# Side-chain preferences of a minibinder for an EthD domain-containing protein

The target is an EthD domain-containing protein. The site is a largely nonpolar surface formed by a helical stretch, the following loop and a strand near the C-terminus.

Target sequence: MLRVSGGIGHRGAPPGGRTGLPARRYAARTFPWSPQMIKVSVMYPYRDGARFDHTYYSDTHMPLLSARMGAACLSYTVDKGISGGEPGSTPPYIGMCHIFCDSVEAFNGSFGPHAAEILADIANYTDLAPVMQISEVVVG

The binder has 65 residues, arranged as two helices joined by a loop.

Starting sequence: QQQQQEADEARFKRTVKEIEKEFDDLTKNQDSSGASAADFLQLMSKAIRVALDYRAKLEKYAAQQ

Structure prediction before any mutation:
Amino acid sequence: MLRVSGGIGHRGAPPGGRTGLPARRYAARTFPWSPQMIKVSVMYPYRDGARFDHTYYSDTHMPLLSARMGAACLSYTVDKGISGGEPGSTPPYIGMCHIFCDSVEAFNGSFGPHAAEILADIANYTDLAPVMQISEVVVG
Amino acid sequence: QQQQQEADEARFKRTVKEIEKEFDDLTKNQDSSGASAADFLQLMSKAIRVALDYRAKLEKYAAQQ
């Protein structure tokens, strides 16, 4: 496909400012999205009285996880819940992370050998059982 | 109480070893067998519950001091 136009600037990006016709031309602001890139989401439901140490989670637990997974952990985010969607509501999740990998196989293969160590460390920052989901990243 | 704590620790260690083997088996079989992402997540949930349950027991013992 020829992307030459006679005009100035081929403006068109998906989310992130520049939008245009084919998404392919516009999506290259970060690292390249792989066809099967996935995200593992670990989300801790809010519960009154539950313990959740956000500092340990962000400064100790997630770095441990990242170090064990090595290069298979492409990136991750760690979130602190602010609000739910209803007026005056608490957030549905007090905290969460999202771990990006090239594939489910890449996640399983890098996390699996260290799973017992990484998952046992959860008790050091919370008494909450998380909700977990693996998703295909459609737009990243 | 000491005897209970030692029994609980022994059971936890055995369960962890079993879970480690389950993760190894799932990892080895995922390439071509079609092992699902759901199977891996369910095992993660099991491992998390084991860890949280054991921590709760340790905290209970400490509170009884």
């Amino acid at each position: 496909m020829l992307r030459v136009s006679g005009g100035i600037g081929h403006r068109g990006a998906p989310p992130g400012g520049r939008t245009g016709l084919p998404a392919r031309r516009y999506a290259a602001r970060t690292f390249p999205w792989s066809p099967q890139m996935i995200k593992v989401s670990v989300m801790y439901p809010y519960r009154d009285g539950a313990r959740f140490d956000h500092t340990y989670y962000s400064d100790t637990h997630m770095p441990l996880l990242s170090a064990r997974m090595g290069a298979a952990c492409l990136s991750y985010t760690v979130d602190k819940g602010i609000s739910g969607g209803e007026p005056g509501s608490t957030p549905p999740y007090i905290g969460m992370c999202h771990i990006f990998c090239d594939s489910v196989e890449a996640f399983n293969g890098s996390f699996g050998p260290h799973a017992a160590e990484i998952l046992a460390d959860i008790a050091n920052y919370t008494d909450l059982a998380p909700v977990m989901q693996i998703s295909e990243v459609v737009v990243g | 109480q000491q005897q209970q704590q030692e029994a609980d620790e022994a059971r936890f260690k055995r369960t962890v070893k079993e879970i480690e083997k389950e993760f190894d088996d799932l990892t080895k079989n995922q390439d071509s067998s079609g092992a699902s992402a759901a199977d891996f997540l369910q095992l993660m949930s099991k491992a998390i519950r084991v860890a949280l349950d054991y921590r709760a027991k340790l905290e209970k013992y400490a509170a009884q001091q």

All structures and outcomes are computed rather than measured, with each substitution judged by how a structure prediction model rates the interface. Each step modifies the running best and is compared with it, and substitutions are carried forward only where stated. Residues numbered above 100 belong to the target; the rest belong to the binder unless identified otherwise.

## Helix 2 and the surface around target L119

Step 1 combines I48V and L52D, and predicted affinity is much lower. In the starting design, I48 sits among target L119, I122, P130 and M132, while L52 lies against A123, D127 and A129. The variant cannot be placed reliably on the target, so its contacts are unknown. Valine offers less nonpolar surface and aspartate would put a negative charge near D127, so either could be responsible.

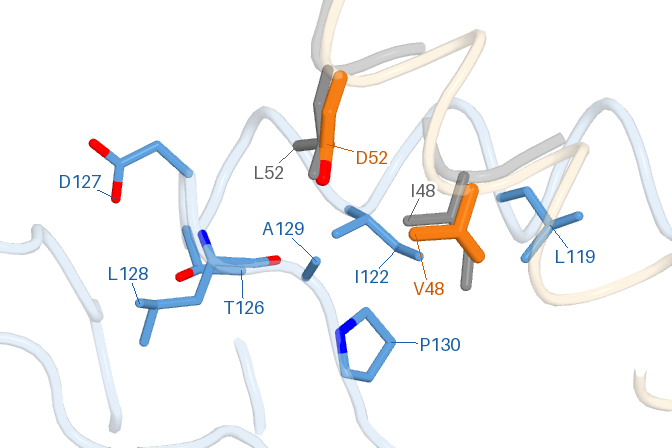
I48V and L52D, with old side chains in gray, new ones in orange and target residues, including L119, I122 and D127, in blue. Throughout, dashed lines are the polar contacts of just the one model drawn; the description keeps to bonds found in a majority of the models.

In step 2, E20A and A51L together are predicted to be harmless. Shortening residue 20 leaves it only grazing target A116, which I19 now contacts. L51 keeps the alanine's contact with A120 and extends to L119, while A47 loses touch with L119. These gains and losses may offset one another.

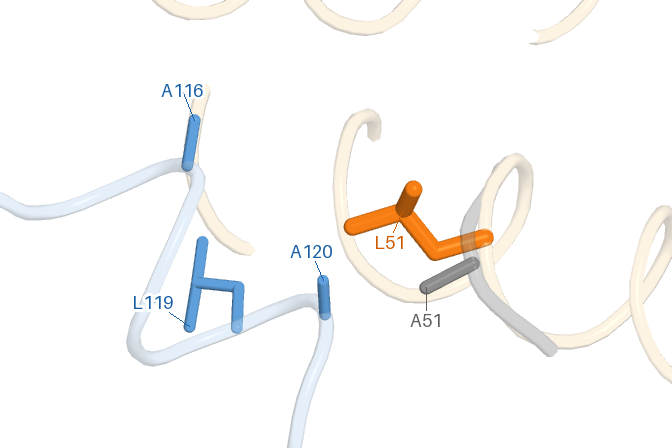
A51L beside target A116, L119 and A120.

The L52H variant of step 3 is expected to be a weaker binder. Histidine stays against target D127 and forms a hydrogen bond to the backbone of L128, but gives up A123 and A129. The polar bond apparently does not repay the loss of leucine's fit against these alanines.

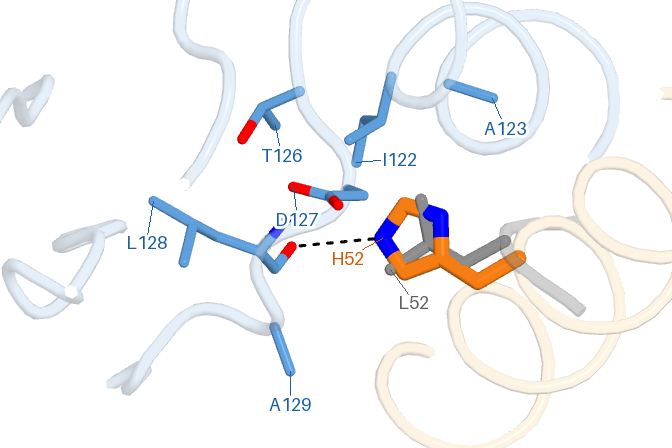
L52H with target A123, D127, L128 and A129.

## The start of helix 2 against the target's helix and strand

Step 4 introduces F40R, which makes the design far less likely to bind, by the model. F40 rests on target F107, N108, F111 and G112, and no dependable binding geometry emerges with arginine. A likely cause is the cost of burying a charge against phenylalanine rings without an acidic partner.

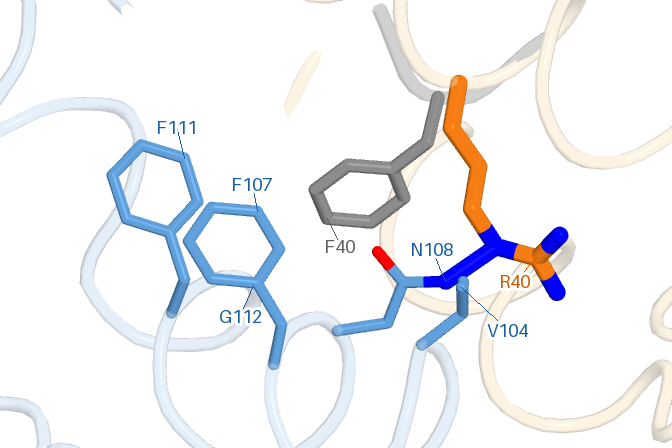
F40R near target F107, N108, F111 and G112.

With L41Y and M44Q, step 5 gives a much lower predicted affinity. L41 normally covers the target strand at M132, Q133 and I134, and M44 reaches into the hydrophobic cluster of F107, F111, L119 and M132. Both replacements bring polar groups to this mostly nonpolar surface, a plausible penalty. However, the variant's placement is uncertain and the two effects cannot be separated.

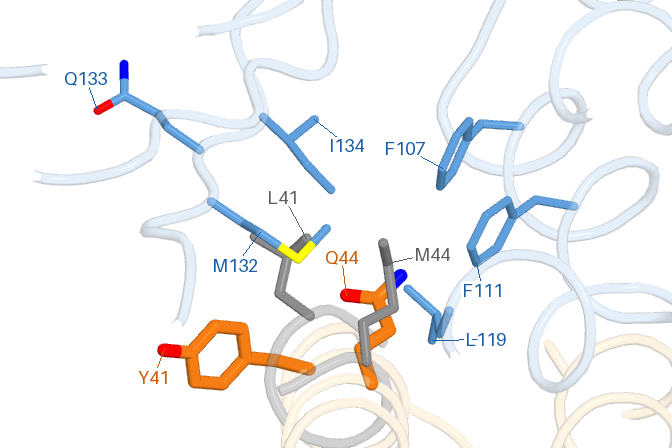
L41Y and M44Q with target F107, F111, L119 and M132 to I134.

L41F alone, in step 6, is predicted to be very harmful. Phenylalanine retains leucine's contacts with M132, Q133 and I134 and also reaches target V40, so the contacts do not explain the result. A rigid, flat ring may fit the strand less well than leucine does; hydrophobicity alone appears insufficient here.

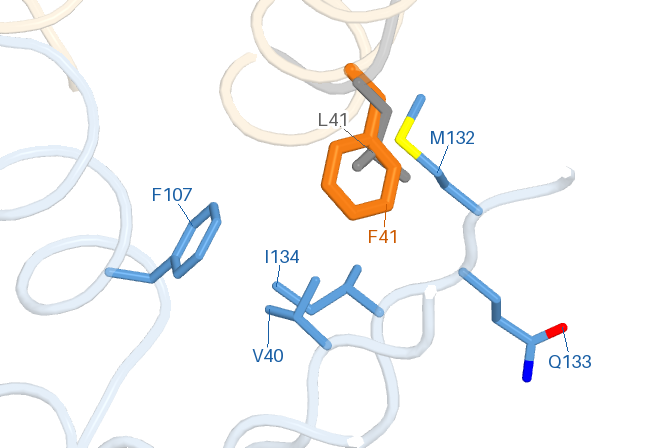
L41F beside target V40, M132, Q133 and I134.

## Helix 1 and the binder loop near target N108

Step 7 makes the loop substitution Q30R, and predicted affinity is lower. Q30 lies against target E105 and hydrogen bonds to both its backbone and N108. Arginine finds no lasting partner, although V16 gains a contact with A116 elsewhere. Glutamine's amide can both donate and accept hydrogen bonds, which probably suits this polar edge better than a longer, donor-only side chain.

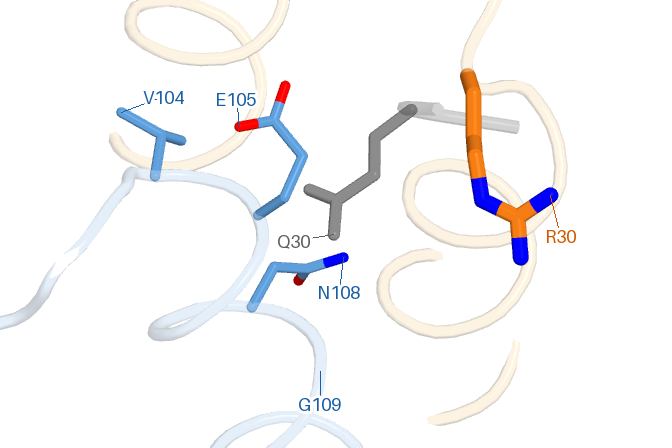
Q30R near target V104, E105, N108 and G109.

After T27V in step 8, the design is expected to be a stronger binder, and it becomes the running best. Threonine and valine both merely brush target N108, G109 and G112, so no new contact accounts for the gain. Exchanging a hydroxyl for a methyl preserves the shape and may lower the cost of excluding water beside these glycines.

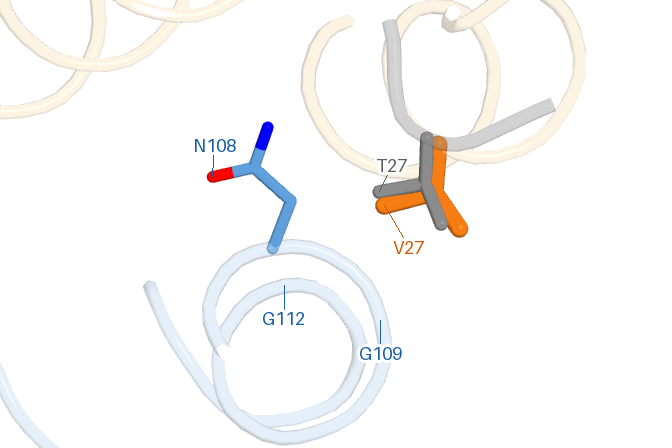
T27V facing target N108, G109 and G112.

## The hydrophobic face of helix 2

Step 9 adds F40A and L41K to the V27 design, and the pair is predicted to be strongly harmful. The model no longer settles on a bound arrangement. Alanine removes the ring that meets target F107 and F111, and lysine puts a charge where leucine meets M132 and I134. Either could disrupt the hydrophobic center of the interface.

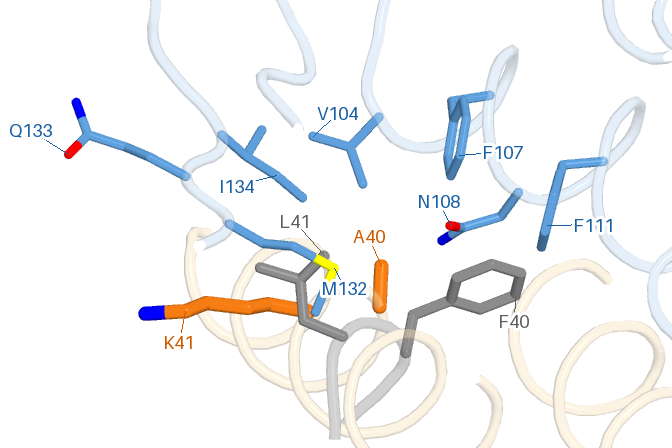
F40A and L41K with target F107, F111, M132 and I134.

In step 10, L52V leaves the design much less likely to bind, by the model. Valine still touches target D127 but loses A123 and A129, as histidine does. Since valine is also nonpolar, the result suggests that leucine's reach matters. The lower helix propensity of a β-branched residue may add to the cost.

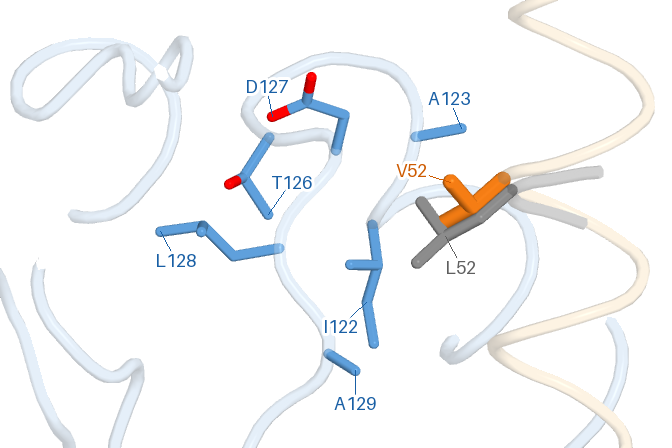
L52V beside target A123, D127 and A129.

The step 11 variant, carrying L41N and R55G, is expected to be a far weaker binder. In the running best, L41 covers the target strand, while R55 leans on A123 and hydrogen bonds to its backbone and to N124. The new complex is too uncertain for contacts to be assigned. A short polar residue probably suits the strand poorly, and glycine both removes a side chain and may loosen the helix.

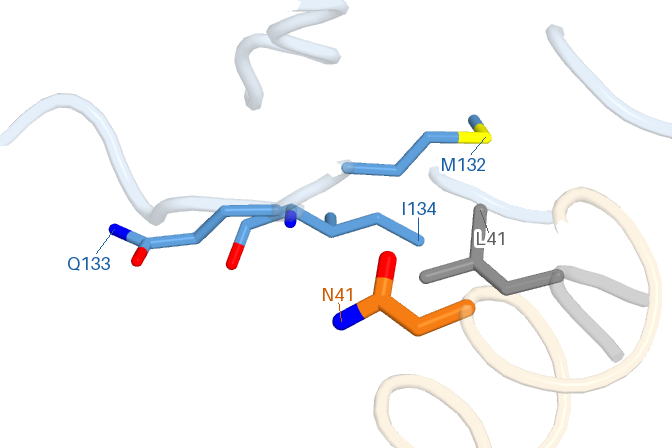
L41N with target M132, Q133 and I134.

Step 12 pairs F40M with A47M; predicted affinity is higher, and both join T27V in the running best. M40 keeps the phenylalanine's contacts with target F107, N108 and F111, though not G112. Where A47 meets only L119, M47 spans A116, L119 and A120. Elsewhere, L26 gains N108 and F23 loses L119. Broader coverage of the target helix by a flexible nonpolar chain is a plausible benefit, but neither substitution is tested alone, so the gain belongs to the pair.

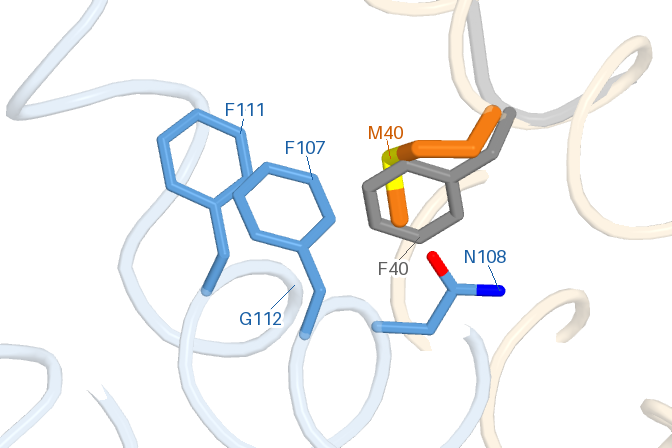
F40M with target F107, N108, F111 and G112.

## The rim of the interface

R55K and E59D, in step 13, leave predicted affinity essentially unchanged. Lysine stays against target A123 and near the like-charged target R51, but lacks arginine's hydrogen bond to the A123 backbone. The shorter D59 loses the salt bridge that E59 makes with target R51. These polar interactions seem to contribute little, perhaps because water competes for them.

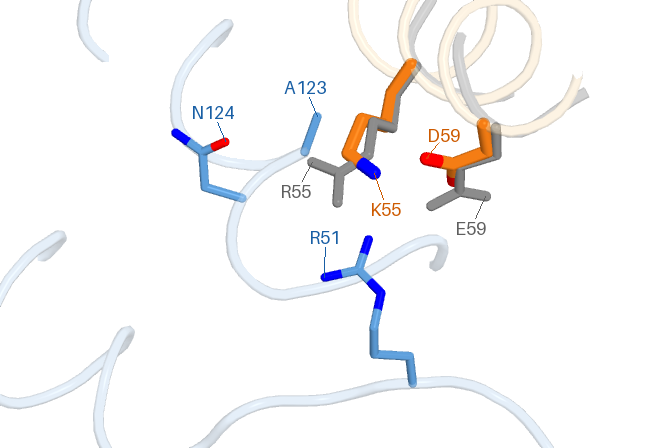
R55K and E59D near target R51, A123 and N124.

Step 14 combines V27E and A51Y, and the design is less likely to bind, by the model. V27 lightly touches target N108, G109, G112 and P113, whereas glutamate settles against P113. Tyrosine, despite its size, contacts only A120, as alanine does. Neighboring contacts also disappear: F23 with G112, L26 with N108, and M40 with F111. The added charge or bulk may shift the binder on the target helix.

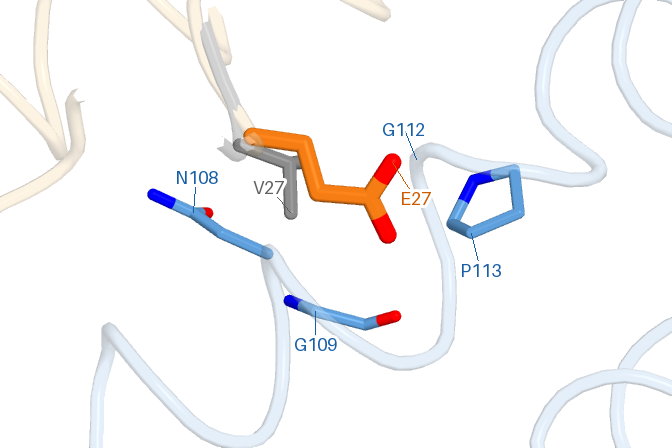
V27E facing target N108, G109, G112 and P113.

In step 15, S45N is predicted to be neutral. Serine only skims target M132, and asparagine makes fuller contact with it. A polar amide presumably gains little from lying against methionine, so added contact need not improve a design.

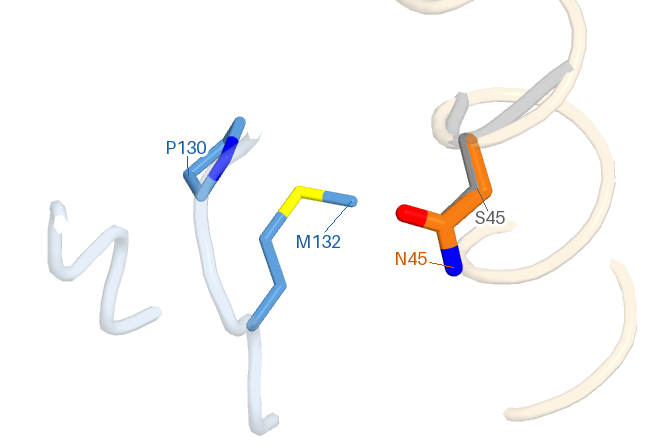
S45N beside target P130 and M132.

Step 16 tests S45N together with S32G, and the design is about as likely to bind as the running best, by the model. N45 again meets target M132. In the binder loop, S32 grazes E105, and glycine grazes both V104 and E105. V27 now rests on G112, and Q30 regains its hydrogen bond to the E105 backbone. Glycine may let the loop adjust, but without evident benefit.

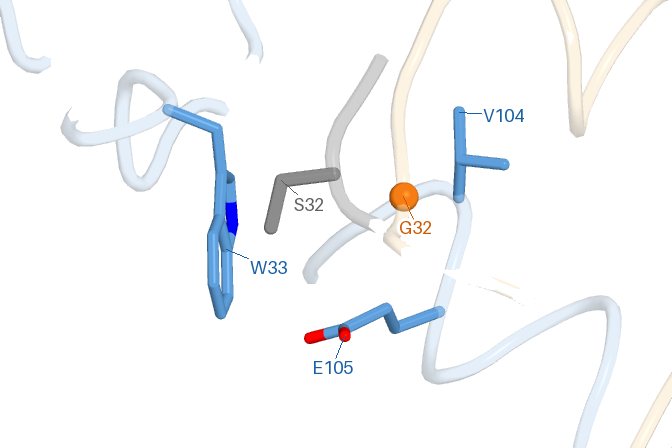
S32G near target W33, V104 and E105.

When S32G is instead paired with R55K in step 17, predicted affinity again holds steady. The same changes appear around G32, V27 and Q30. K55 keeps contact with target A123 without the backbone hydrogen bond, and is no longer close to target R51. Both substitutions therefore appear tolerated in more than one combination.

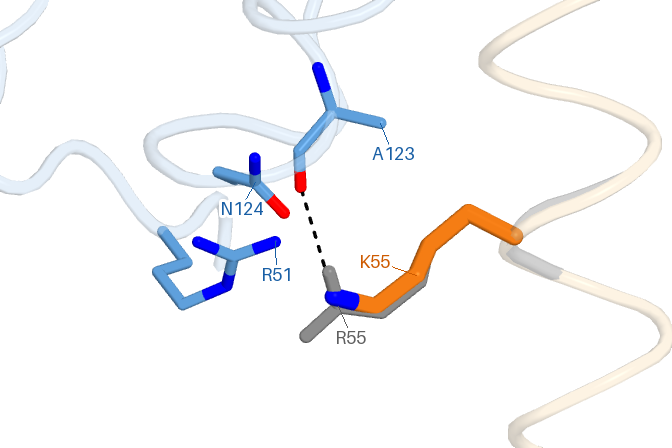
R55K with target R51, A123 and N124.

L26S and R55W, in step 18, are together predicted to be harmful. Serine loses leucine's contact with target N108. Tryptophan stays against A123 and removes the like-charge pairing with target R51, but forfeits the hydrogen bond to the A123 backbone. Because lysine loses that bond without penalty, the smaller residue at 26 or the bulky ring at 55 is a more likely cause.

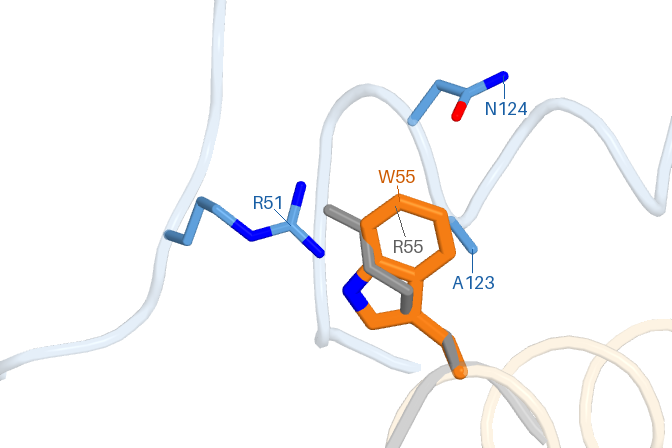
R55W beside target R51, A123 and N124.

Step 19 introduces A51K and L52G, and the variant is expected to be a weaker binder. K51 contacts target L119 as well as A120, while M47 loses A120. Glycine keeps none of leucine's contacts with A123, D127 and A129, which fits the other losses at position 52. Meanwhile, R55 forms a salt bridge with D127 and Q30 bonds to the E105 backbone. These gains might explain why the drop is milder than with L52V, although the parent designs also differ.

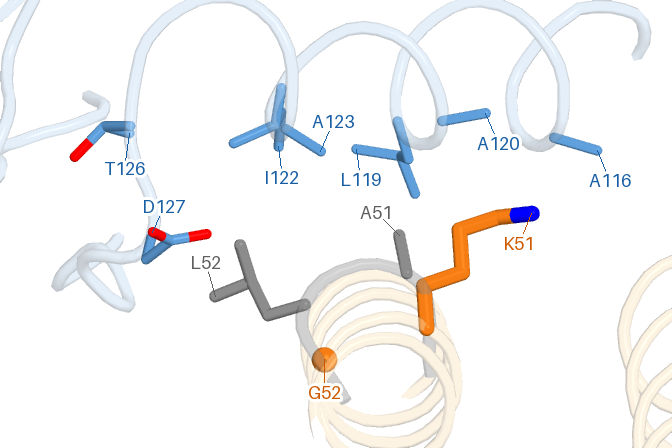
A51K and L52G with target L119, A120, A123 and D127.

## The whole interface

The best design overall comes from step 12 and carries T27V, F40M and A47M. Its predicted affinity is much higher than that of the starting design, and its interface is modelled with confidence.

Final sequence: QQQQQEADEARFKRTVKEIEKEFDDLVKNQDSSGASAADMLQLMSKMIRVALDYRAKLEKYAAQQ

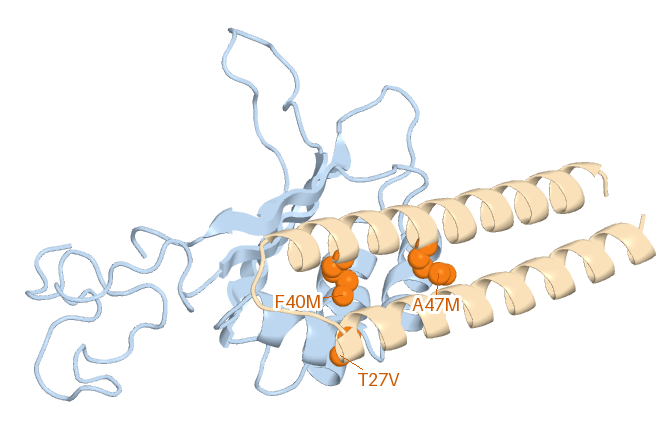
The final complex, with the target in pale blue, the binder in pale orange and side chains that differ from the start as orange spheres.

The predictions favor a continuous hydrophobic face on binder helix 2. M40 and M44 meet target F107 and F111, L41 covers the strand, M47 and I48 flank L119, and L52 reaches A123 and A129. Leucine is preferred at 41 and 52, where even the nonpolar replacements tried are predicted to be very harmful. Position 40 accepts phenylalanine or methionine, the latter favored in combination with methionine at 47. Support for M44 and I48 is less direct, since each is changed only alongside another residue.

At the edge, the predictions favor a small nonpolar valine at 27 and a hydrogen-bonding glutamine at 30, and possibly leucine at 26. Positions 20, 32, 45, 51, 55 and 59 tolerate some variation without predicted gain. By the model, the changes to avoid are charged or polar groups in the hydrophobic center, an aromatic ring at 41, a shorter side chain at 52 and arginine at 30.